# Designing a nanobody against a DUF1476 domain-containing protein

The target is a DUF1476 domain-containing protein from Pseudomonadota.

Target sequence: MGRLFEDRERAEELLFARSEEARFLAHCNALRKLAAYAGERRGLDMQATETYAETLISLSVEGHRDAELLEQVRADIAARNDTIDASEMTAVFGRCLASAAEEMRATR

Starting nanobody, numbered sequentially along the chain: QVQLVESGGGLVRTGGSLRLSCAASGSSFIVLLWKWYRQAPGLQREWIATILLPARKQYASSVEGRFTGSRENEETVYLYLNNLEPEDTAVYYCEVFVLSGFRSYWGQGTQVTVSS

In silico complex, binder last:
């Protein structure tokens, strides 16, 4: 393979790697924002909110789907005698995803 | 607060092998990804490898097949350098991206020198 093709192949490789990394980090950031929202409703302090974010992210990397995570968050909010229905929980997470994605585009 | 220490560099002959390590320490934290880079004198820093949670690995084509990254535990990763060539001579750096503060940290690097 000539040097020109090697340089192009390397550039494409880096773009793919950064894309996967960016998607992973954006999803983690969305879960971090979801944990912050739930933390406010549950009266958690900053450290407890961070620990909650760790929990959601760990469940996600273990293979739990977003829908399962949202149900867990709803249950945790309900345990504090506060309620949020499933459609509102989904809307909150949608905003978390959008905000996380926007932050990834803004950090060039 | 997280501190990183790279180690394992040294002087080896062409064809030799080294194992680099990157150890993270600090209060309770979770690492979201690990990256390895290198920088030879007068050149730009070059990405070499990424280890994403849960265990996905990506390598630059210049080192694929010769270098292998592995996660020892939640605080330590290794980079195995095999079949080293003089052009692999560089300072090797580790970067970690952590959940706490949602930011990255860098080590100070470890020197690898490959002689003819």
């Amino acid at each position: 393979m000539g040097r020109l093709f090697e340089d192009r192949e390397r550039a494409e490789e880096l773009l793919f790697a950064r894309s996967e990394e960016a998607r992973f980090l954006a999803h983690c950031n969305a879960l971090r924002k979801l944990a912050a929202y739930a933390g406010e409703r549950r009266g958690l302090d900053m450290q407890a909110t961070e620990t909650y974010a760790e929990t959601l992210i760990s469940l996600s990397v273990e293979g739990h789907r977003d829908a399962e995570l949202l149900e867990q968050v709803r249950a945790d909010i309900a345990a504090r005698n506060d309620t949020i229905d499933a459609s509102e929980m989904t809307a909150v997470f949608g905003r978390c995803l959008a905000s996380a994605a926007e932050e990834m585009r803004a950090t060039r | 607060q997280v501190q990183l220490v790279e180690s394992g560099g040294g002087l080896v002959r062409t064809g030799g092998s080294l194992r680099l390590s990157c150890a993270a320490s600090g209060s309770s934290f979770i690492v979201l990804l690990w990256k390895w880079y290198r920088q030879a004198p007068g050149l730009q820093r070059e990405w070499i490898a990424t280890i994403l949670l849960p265990a996905r690995k990506q390598y630059a084509s210049s080192v694929e097949g010769r270098f292998t990254g592995s996660r020892e535990n939640e605080e330590t990763v290794y980079l195995y350098l095999n079949n080293l060539e003089p052009e692999d001579t560089a300072v090797y750096y580790c970067e970690v991206f952590v959940l706490s503060g949602f930011r990255s940290y860098w080590g100070q690097g470890t020197q690898v020198t490959v002689s003819s």

All structures and binding outcomes here are computed predictions, not measurements.

## Round 1: Tyr59Trp + Phe97Tyr

The nanobody's Tyr59, in CDR2, grazes target Glu13, and Phe97, in CDR3, rests against target Leu25. Relative to the starting design, the pair is predicted to make a much poorer binder and is dropped. Trp59 finds no lasting contact, Tyr97 still meets Leu25, and binder Leu99 loses target Ala53. A hydroxyl beside a hydrophobic residue may be costly, but neither replacement is isolated.

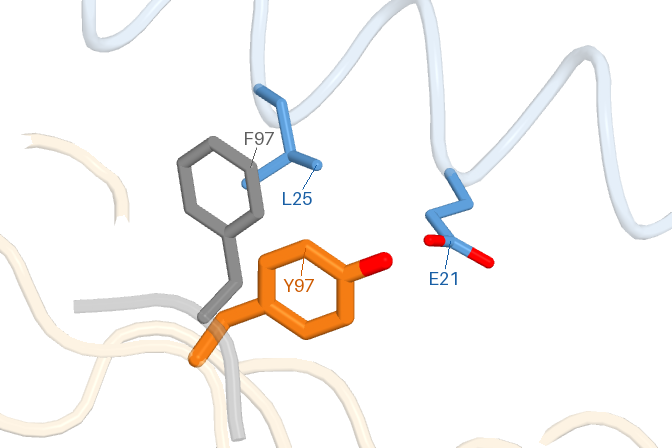
Phe97Tyr near target Glu21 and Leu25, with the old side chain gray, the new one orange and target residues blue. Each close-up shows one of several predicted models, with close polar atoms joined by dashes; the text follows the consensus of the predictions, so the two can differ.

## Round 2: Leu52Trp + Phe102Lys

Leu52, in CDR2, touches target Phe24, while Phe102, in CDR3, covers target Leu25, Cys28, Asn29 and Arg32. When both replacements enter the starting design, predicted binding declines sharply. Trp52 spreads over target Glu20, Glu21 and Phe24, but Lys102 holds no contact, and binder Leu53 and Gln58 lose theirs. Lost hydrophobic cover and crowding by tryptophan could both contribute.

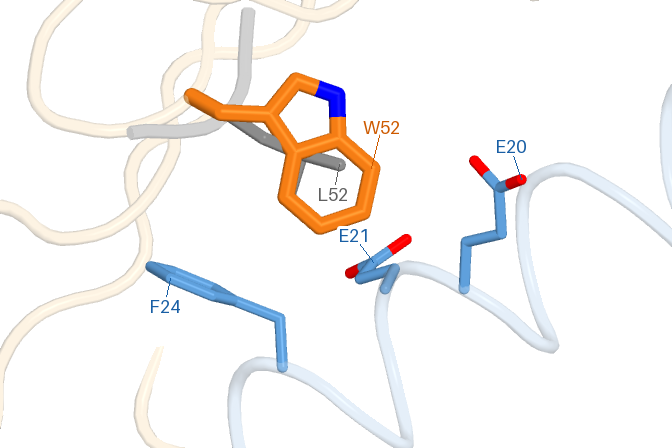
Leu52Trp with target Glu20, Glu21 and Phe24.

## Round 3: Thr50Lys + Arg56Tyr

In CDR2, Thr50 only brushes target Glu21, and Arg56 forms a salt bridge with target Glu20. Relative to the starting design, the pair seems in the model to strongly disfavor complex formation. The variant has no reliable predicted placement on the target, so there are no contacts to explain the result.

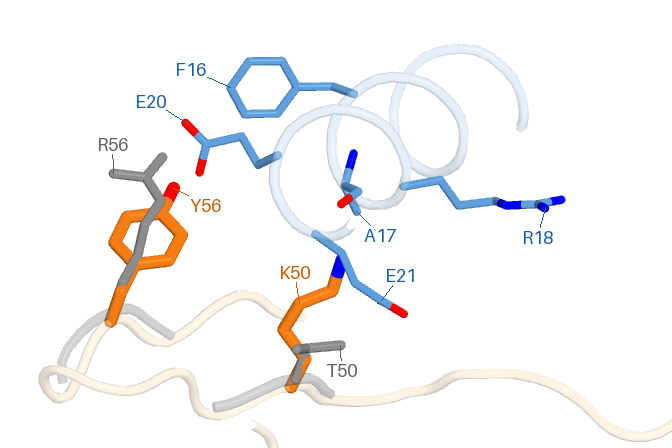
Thr50Lys + Arg56Tyr laid onto the earlier design's pose, near target Ala17, Glu20 and Glu21.

## Round 4: Phe29Ser + Ser100Arg

Phe29, in CDR1, has no persistent target contact, and Ser100, in CDR3, just reaches target Glu50. In our computational screen, the pair is predicted to strengthen binding over the starting design, and both replacements are carried forward. Ser29 hydrogen-bonds to target Glu54 and Arg100 forms a salt bridge with Glu50, although binder Leu53 leaves target Phe24. Both new side chains plausibly suit this acidic patch, and their contributions cannot be separated.

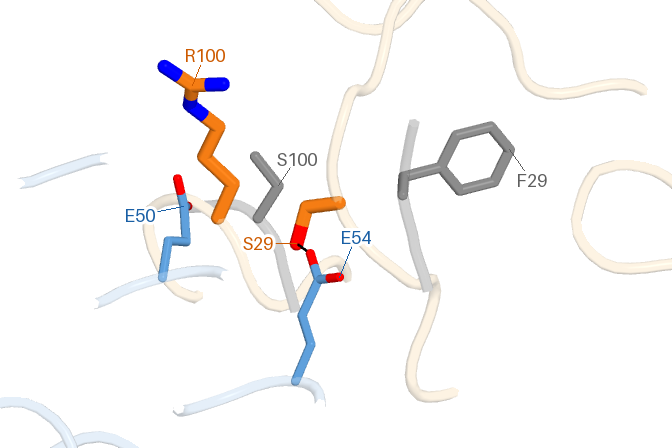
Phe29Ser + Ser100Arg with target Glu50 and Glu54.

## Round 5: Leu32Ile + Pro54Leu

Leu32, in CDR1, lies against target Leu25 and Cys28, and Pro54, in CDR2, against target Val61. One would expect this variant to bind much more weakly than the best design so far. Both new residues keep the same partners, so the contacts do not explain the drop.

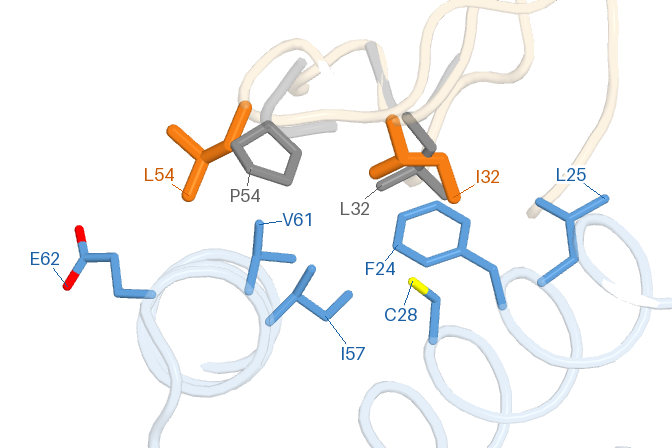
Leu32Ile + Pro54Leu near target Leu25, Cys28 and Val61.

## Round 6: Arg56Tyr

Arg56 is salt-bridged to target Glu20. Relative to the best design so far, tyrosine here is predicted to make a roughly equivalent binder and is not kept. Tyr56 leans on Glu20, and binder Trp47, Leu52 and Leu53 gain contacts that may offset the lost charge pair. This casts suspicion on Thr50Lys in round 3, although the background has since changed.

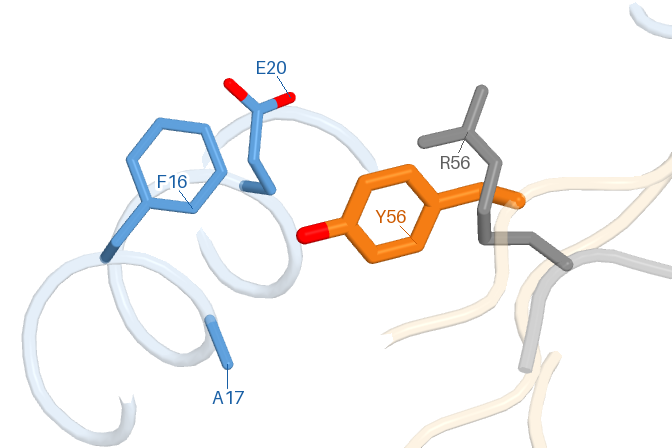
Arg56Tyr with target Phe16, Ala17 and Glu20.

## Round 7: Ile30Leu

Ile30, in CDR1, sits against target Glu54. When leucine is introduced into the best design so far, predicted binding improves, and the replacement is carried forward. Leu30 keeps that contact, adds a backbone hydrogen bond to Glu54 and reaches target Ile57. Leucine branches farther from the backbone, which probably lets it fit this helix better. The gain comes even though binder Trp47 loses target Ala17 and binder Ser61 loses its hydrogen bond to target Glu13.

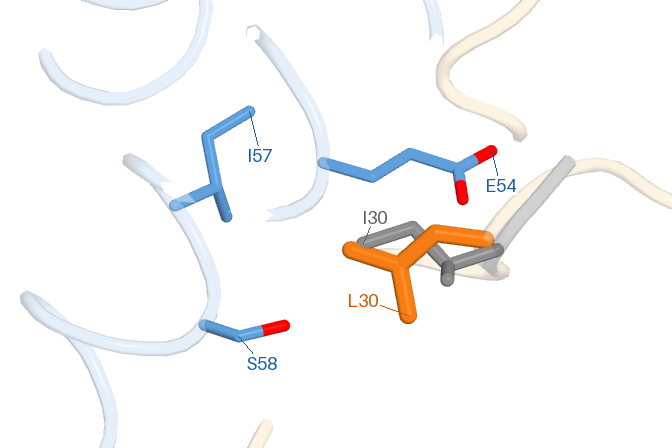
Ile30Leu with target Glu54, Ile57 and Ser58.

## Round 8: Ser28Thr

Ser28, in CDR1, makes only glancing contact with target Glu54. Relative to the best design so far, threonine seems to leave modelled complex formation essentially unaffected, and serine stays. Thr28 has no stable partner, suggesting a position at the fringe of the interface.

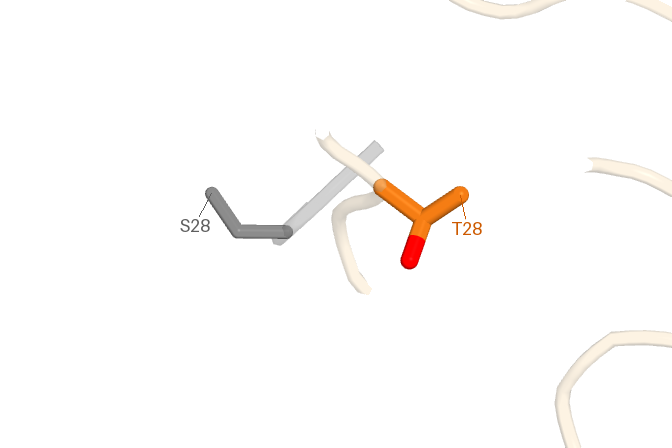
Ser28Thr, with the old binder laid onto the new pose and no target residue close enough to draw.

## Round 9: Arg56Val + Leu99Tyr

Arg56 pairs with target Glu20, and Leu99, in CDR3, nestles among target Arg32, Ala53, Glu54 and Ile57. The replacements are predicted to weaken binding greatly against the best design so far. Val56 makes no lasting contact. Tyr99 loses Ala53 and hydrogen-bonds to target Glu50, while binder Arg100 loses its salt bridge there and binder Leu32 leaves target Cys28. The ring may crowd its neighbors, though valine could share the blame.

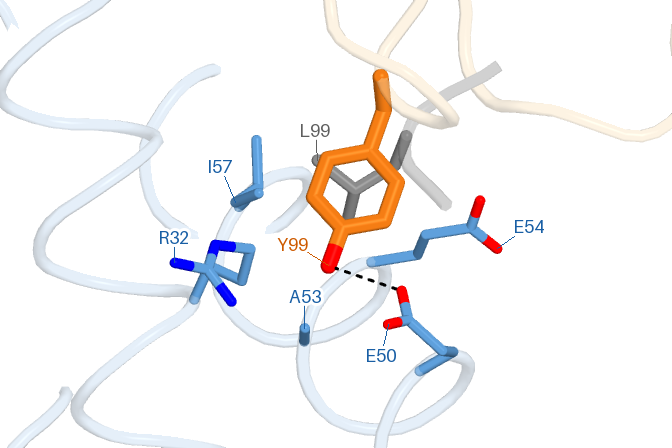
Leu99Tyr among target Arg32, Glu50, Ala53, Glu54 and Ile57.

## Round 10: Leu99Lys

Leu99 occupies the site formed by target Arg32, Ala53, Glu54 and Ile57. One would expect the lysine variant to bind far more weakly than the best design so far. Lys99 keeps Glu54 and Ile57 and hydrogen-bonds to target Ser58, but leaves Arg32 and Ala53, and binder Leu30 loses its hold on the target. The long charged chain appears to intrude on the space Leu30 uses.

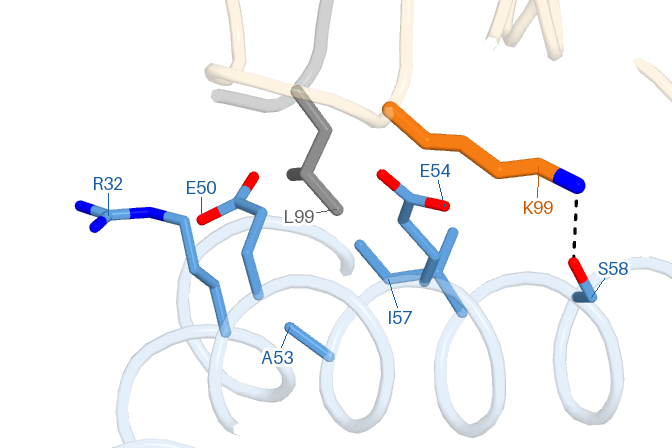
Leu99Lys near target Ala53, Glu54, Ile57 and Ser58.

## Round 11: Ser28Arg

Ser28 skims target Glu54. Relative to the best design so far, arginine is predicted to make an about equally good binder and is not adopted. Arg28 also only grazes Glu54, forming no salt bridge. A nearby opposite charge evidently offers little unless the side chains actually pair.

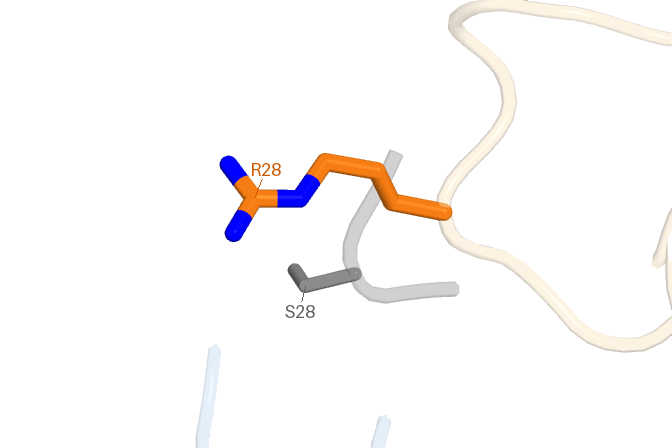
Ser28Arg, with no target residue close enough to draw.

## Round 12: Leu99Arg

Leu99 contacts target Arg32, Ala53, Glu54 and Ile57. When arginine takes its place in the best design so far, predicted binding falls steeply. Arg99 hydrogen-bonds to target Ser58 and the Glu54 backbone, but binder Leu30 loses its backbone hydrogen bond and target Ile57, and binder Leu32 loses target Leu25. As with lysine, the new polar contacts apparently cannot repay the disturbance to CDR1.

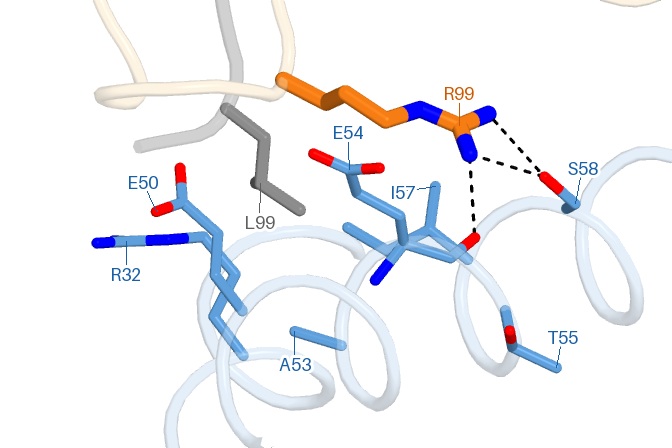
Leu99Arg near target Glu54, Ile57 and Ser58.

## Round 13: Pro54Asn

Pro54 rests on target Val61. Relative to the best design so far, asparagine seems to favor complex formation in the model, and it is carried forward. Asn54 touches both Val61 and target Phe24, while binder Phe102 leaves target Cys28. The wider contact may help. Leucine, tried alongside Leu32Ile in round 5, touched only Val61, so removing proline may not be enough by itself.

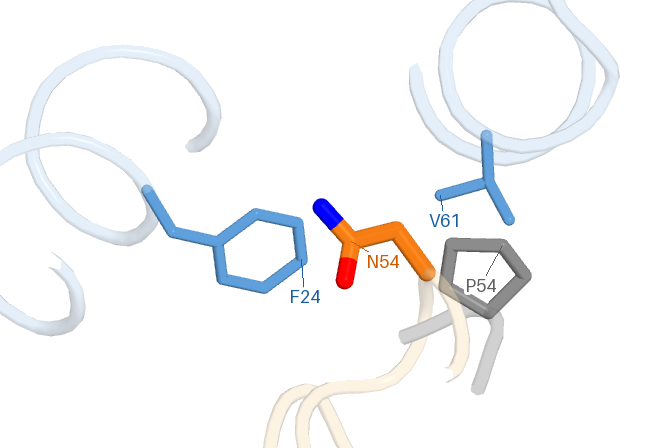
Pro54Asn with target Phe24 and Val61, the old binder laid onto the new pose.

## Round 14: Ser28Pro + Leu52Tyr

Ser28 lightly touches target Glu54, and Leu52 lies against target Phe24. The pair is predicted to leave binding about unchanged from the best design so far, and neither is kept. Pro28 has no regular partner. Tyr52 retains Phe24 and reaches target Glu21, hydrogen-bonding to its backbone, but binder Leu53 loses Phe24. The gains and losses may cancel.

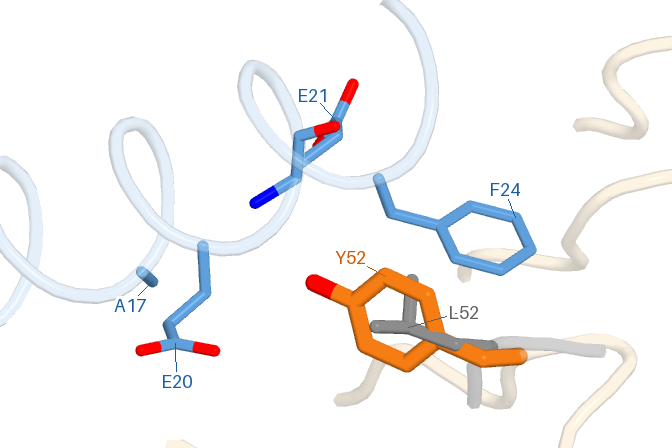
Leu52Tyr with target Glu20, Glu21 and Phe24.

## Round 15: Leu52Arg

Leu52 is in contact with target Phe24. One would expect the arginine variant to bind more weakly than the best design so far. Arg52 keeps Phe24 and gains a salt bridge with target Glu20 and a hydrogen bond to its backbone. Binder Leu53 again loses Phe24, but that also happened with tyrosine, so the cost more likely comes from placing a charge against this hydrophobic surface.

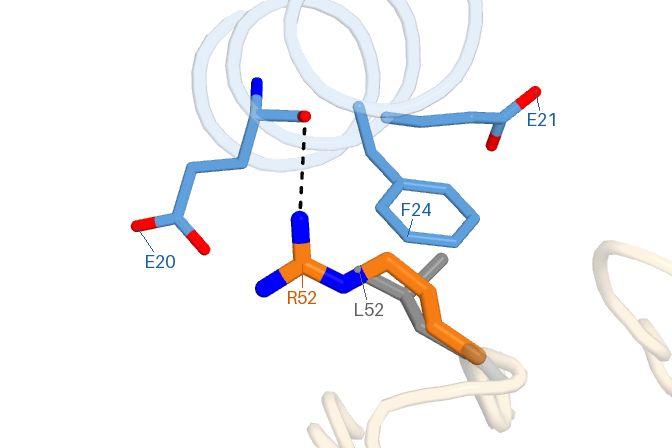
Leu52Arg with target Glu20, Glu21 and Phe24.

## Round 16: Leu52Phe + Leu99Ala

Leu52 meets target Phe24, and Leu99 sits among target Arg32, Ala53, Glu54 and Ile57. Relative to the best design so far, the pair is predicted to make a comparable binder and is not retained. Phe52 spans target Glu20, Glu21 and Phe24, while Ala99 keeps only a backbone hydrogen bond to Arg32. Position 99 may tolerate shrinking better than growing, although Phe52 could be masking a loss.

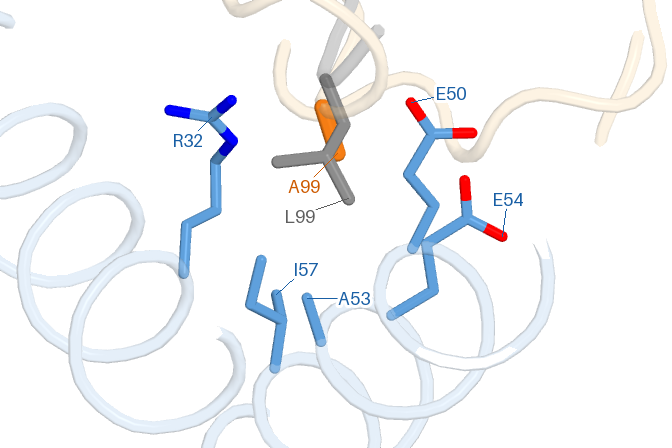
Leu99Ala near target Arg32, Ala53, Glu54 and Ile57.

## Round 17: Lys35His + Leu99Tyr

Lys35, in CDR1, forms a salt bridge with target Glu21, and Leu99 touches target Arg32, Ala53, Glu54 and Ile57. When both are replaced in the best design so far, predicted binding declines sharply. His35 offers Glu21 only a hydrogen bond. Tyr99 keeps leucine's partners and adds target Glu50, but binder Phe102 loses target Leu25 and Arg32, and binder Leu32 loses target Cys28. Either the lost salt bridge or crowding by tyrosine could be responsible.

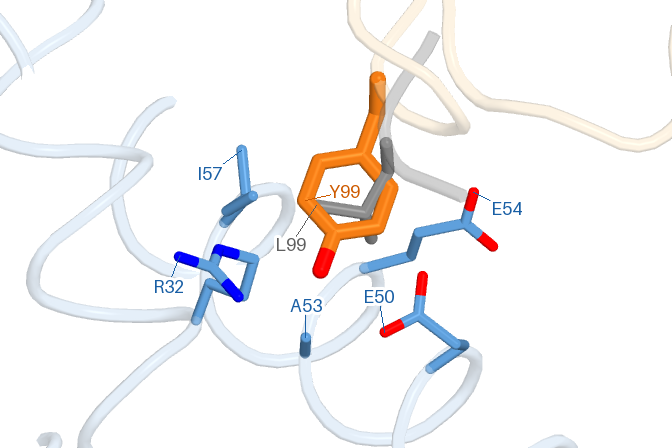
Leu99Tyr among target Arg32, Glu50, Ala53, Glu54 and Ile57.

## Round 18: Phe102Met

Phe102 lies across target Leu25, Asn29 and Arg32. Relative to the best design so far, methionine seems to leave modelled complex formation about the same, and phenylalanine stays. Met102 keeps Leu25 and Asn29 but not Arg32. Since lysine held no contact here, hydrophobic character probably matters more than the ring.

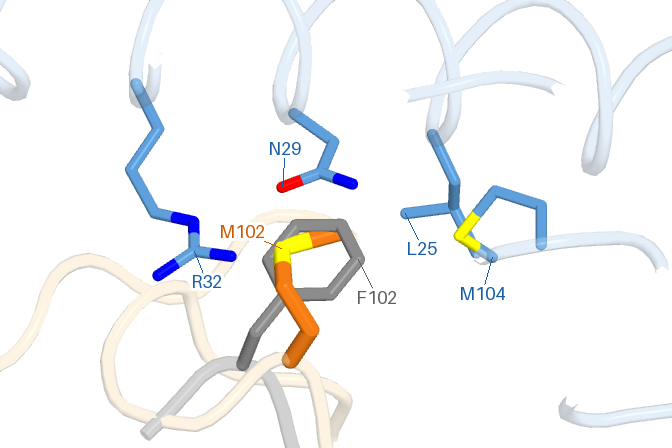
Phe102Met with target Leu25, Asn29 and Arg32.

## The resulting design

The best design overall comes from round 13 and carries Phe29Ser + Ile30Leu + Pro54Asn + Ser100Arg. It is predicted to bind far better than the starting nanobody, with a confidently modelled interface.

Final sequence: QVQLVESGGGLVRTGGSLRLSCAASGSSSLVLLWKWYRQAPGLQREWIATILLNARKQYASSVEGRFTGSRENEETVYLYLNNLEPEDTAVYYCEVFVLRGFRSYWGQGTQVTVSS

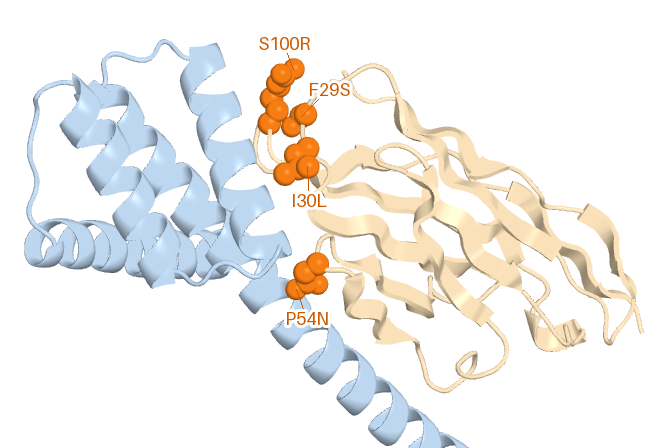
The whole final complex, with the target pale blue, the binder pale orange and side chains that differ from the start as orange spheres.

## What this target wants from a binder

The predictions favor hydrophobic cover of the target's helical face around Phe24, Leu25, Cys28, Ile57 and Val61. Binder Leu30, Leu32, Leu33, Leu52, Leu53, Phe97, Leu99 and Phe102 supply it, with Asn54 touching target Phe24 and Val61. Leucine is preferred to isoleucine at position 30, and methionine can substitute at 102. Phenylalanine and tyrosine appear tolerated at 52, and alanine at 99, though each was tried only in a pair.

Around that patch, the favored design answers the target's glutamates: binder Lys35 pairs with Glu21, Arg56 with Glu20 and Arg100 with Glu50, although tyrosine does about as well at 56. Binder Gln58 and Ser61 hydrogen-bond to target Glu20 and Glu13, and binder Trp47 covers target Leu14 and Ala17. Binder position 28 accepts varied side chains without predicted gain.

The predictions argue against lysine or arginine at binder position 99 and arginine at 52, even when they create polar contacts. Tyrosine at 99, tryptophan at 52 and lysine at 50 or 102 are also suspect, as are the other replacements from poorly performing pairs, though none was isolated. An added contact looks most useful when it leaves the neighboring hydrophobic packing largely intact.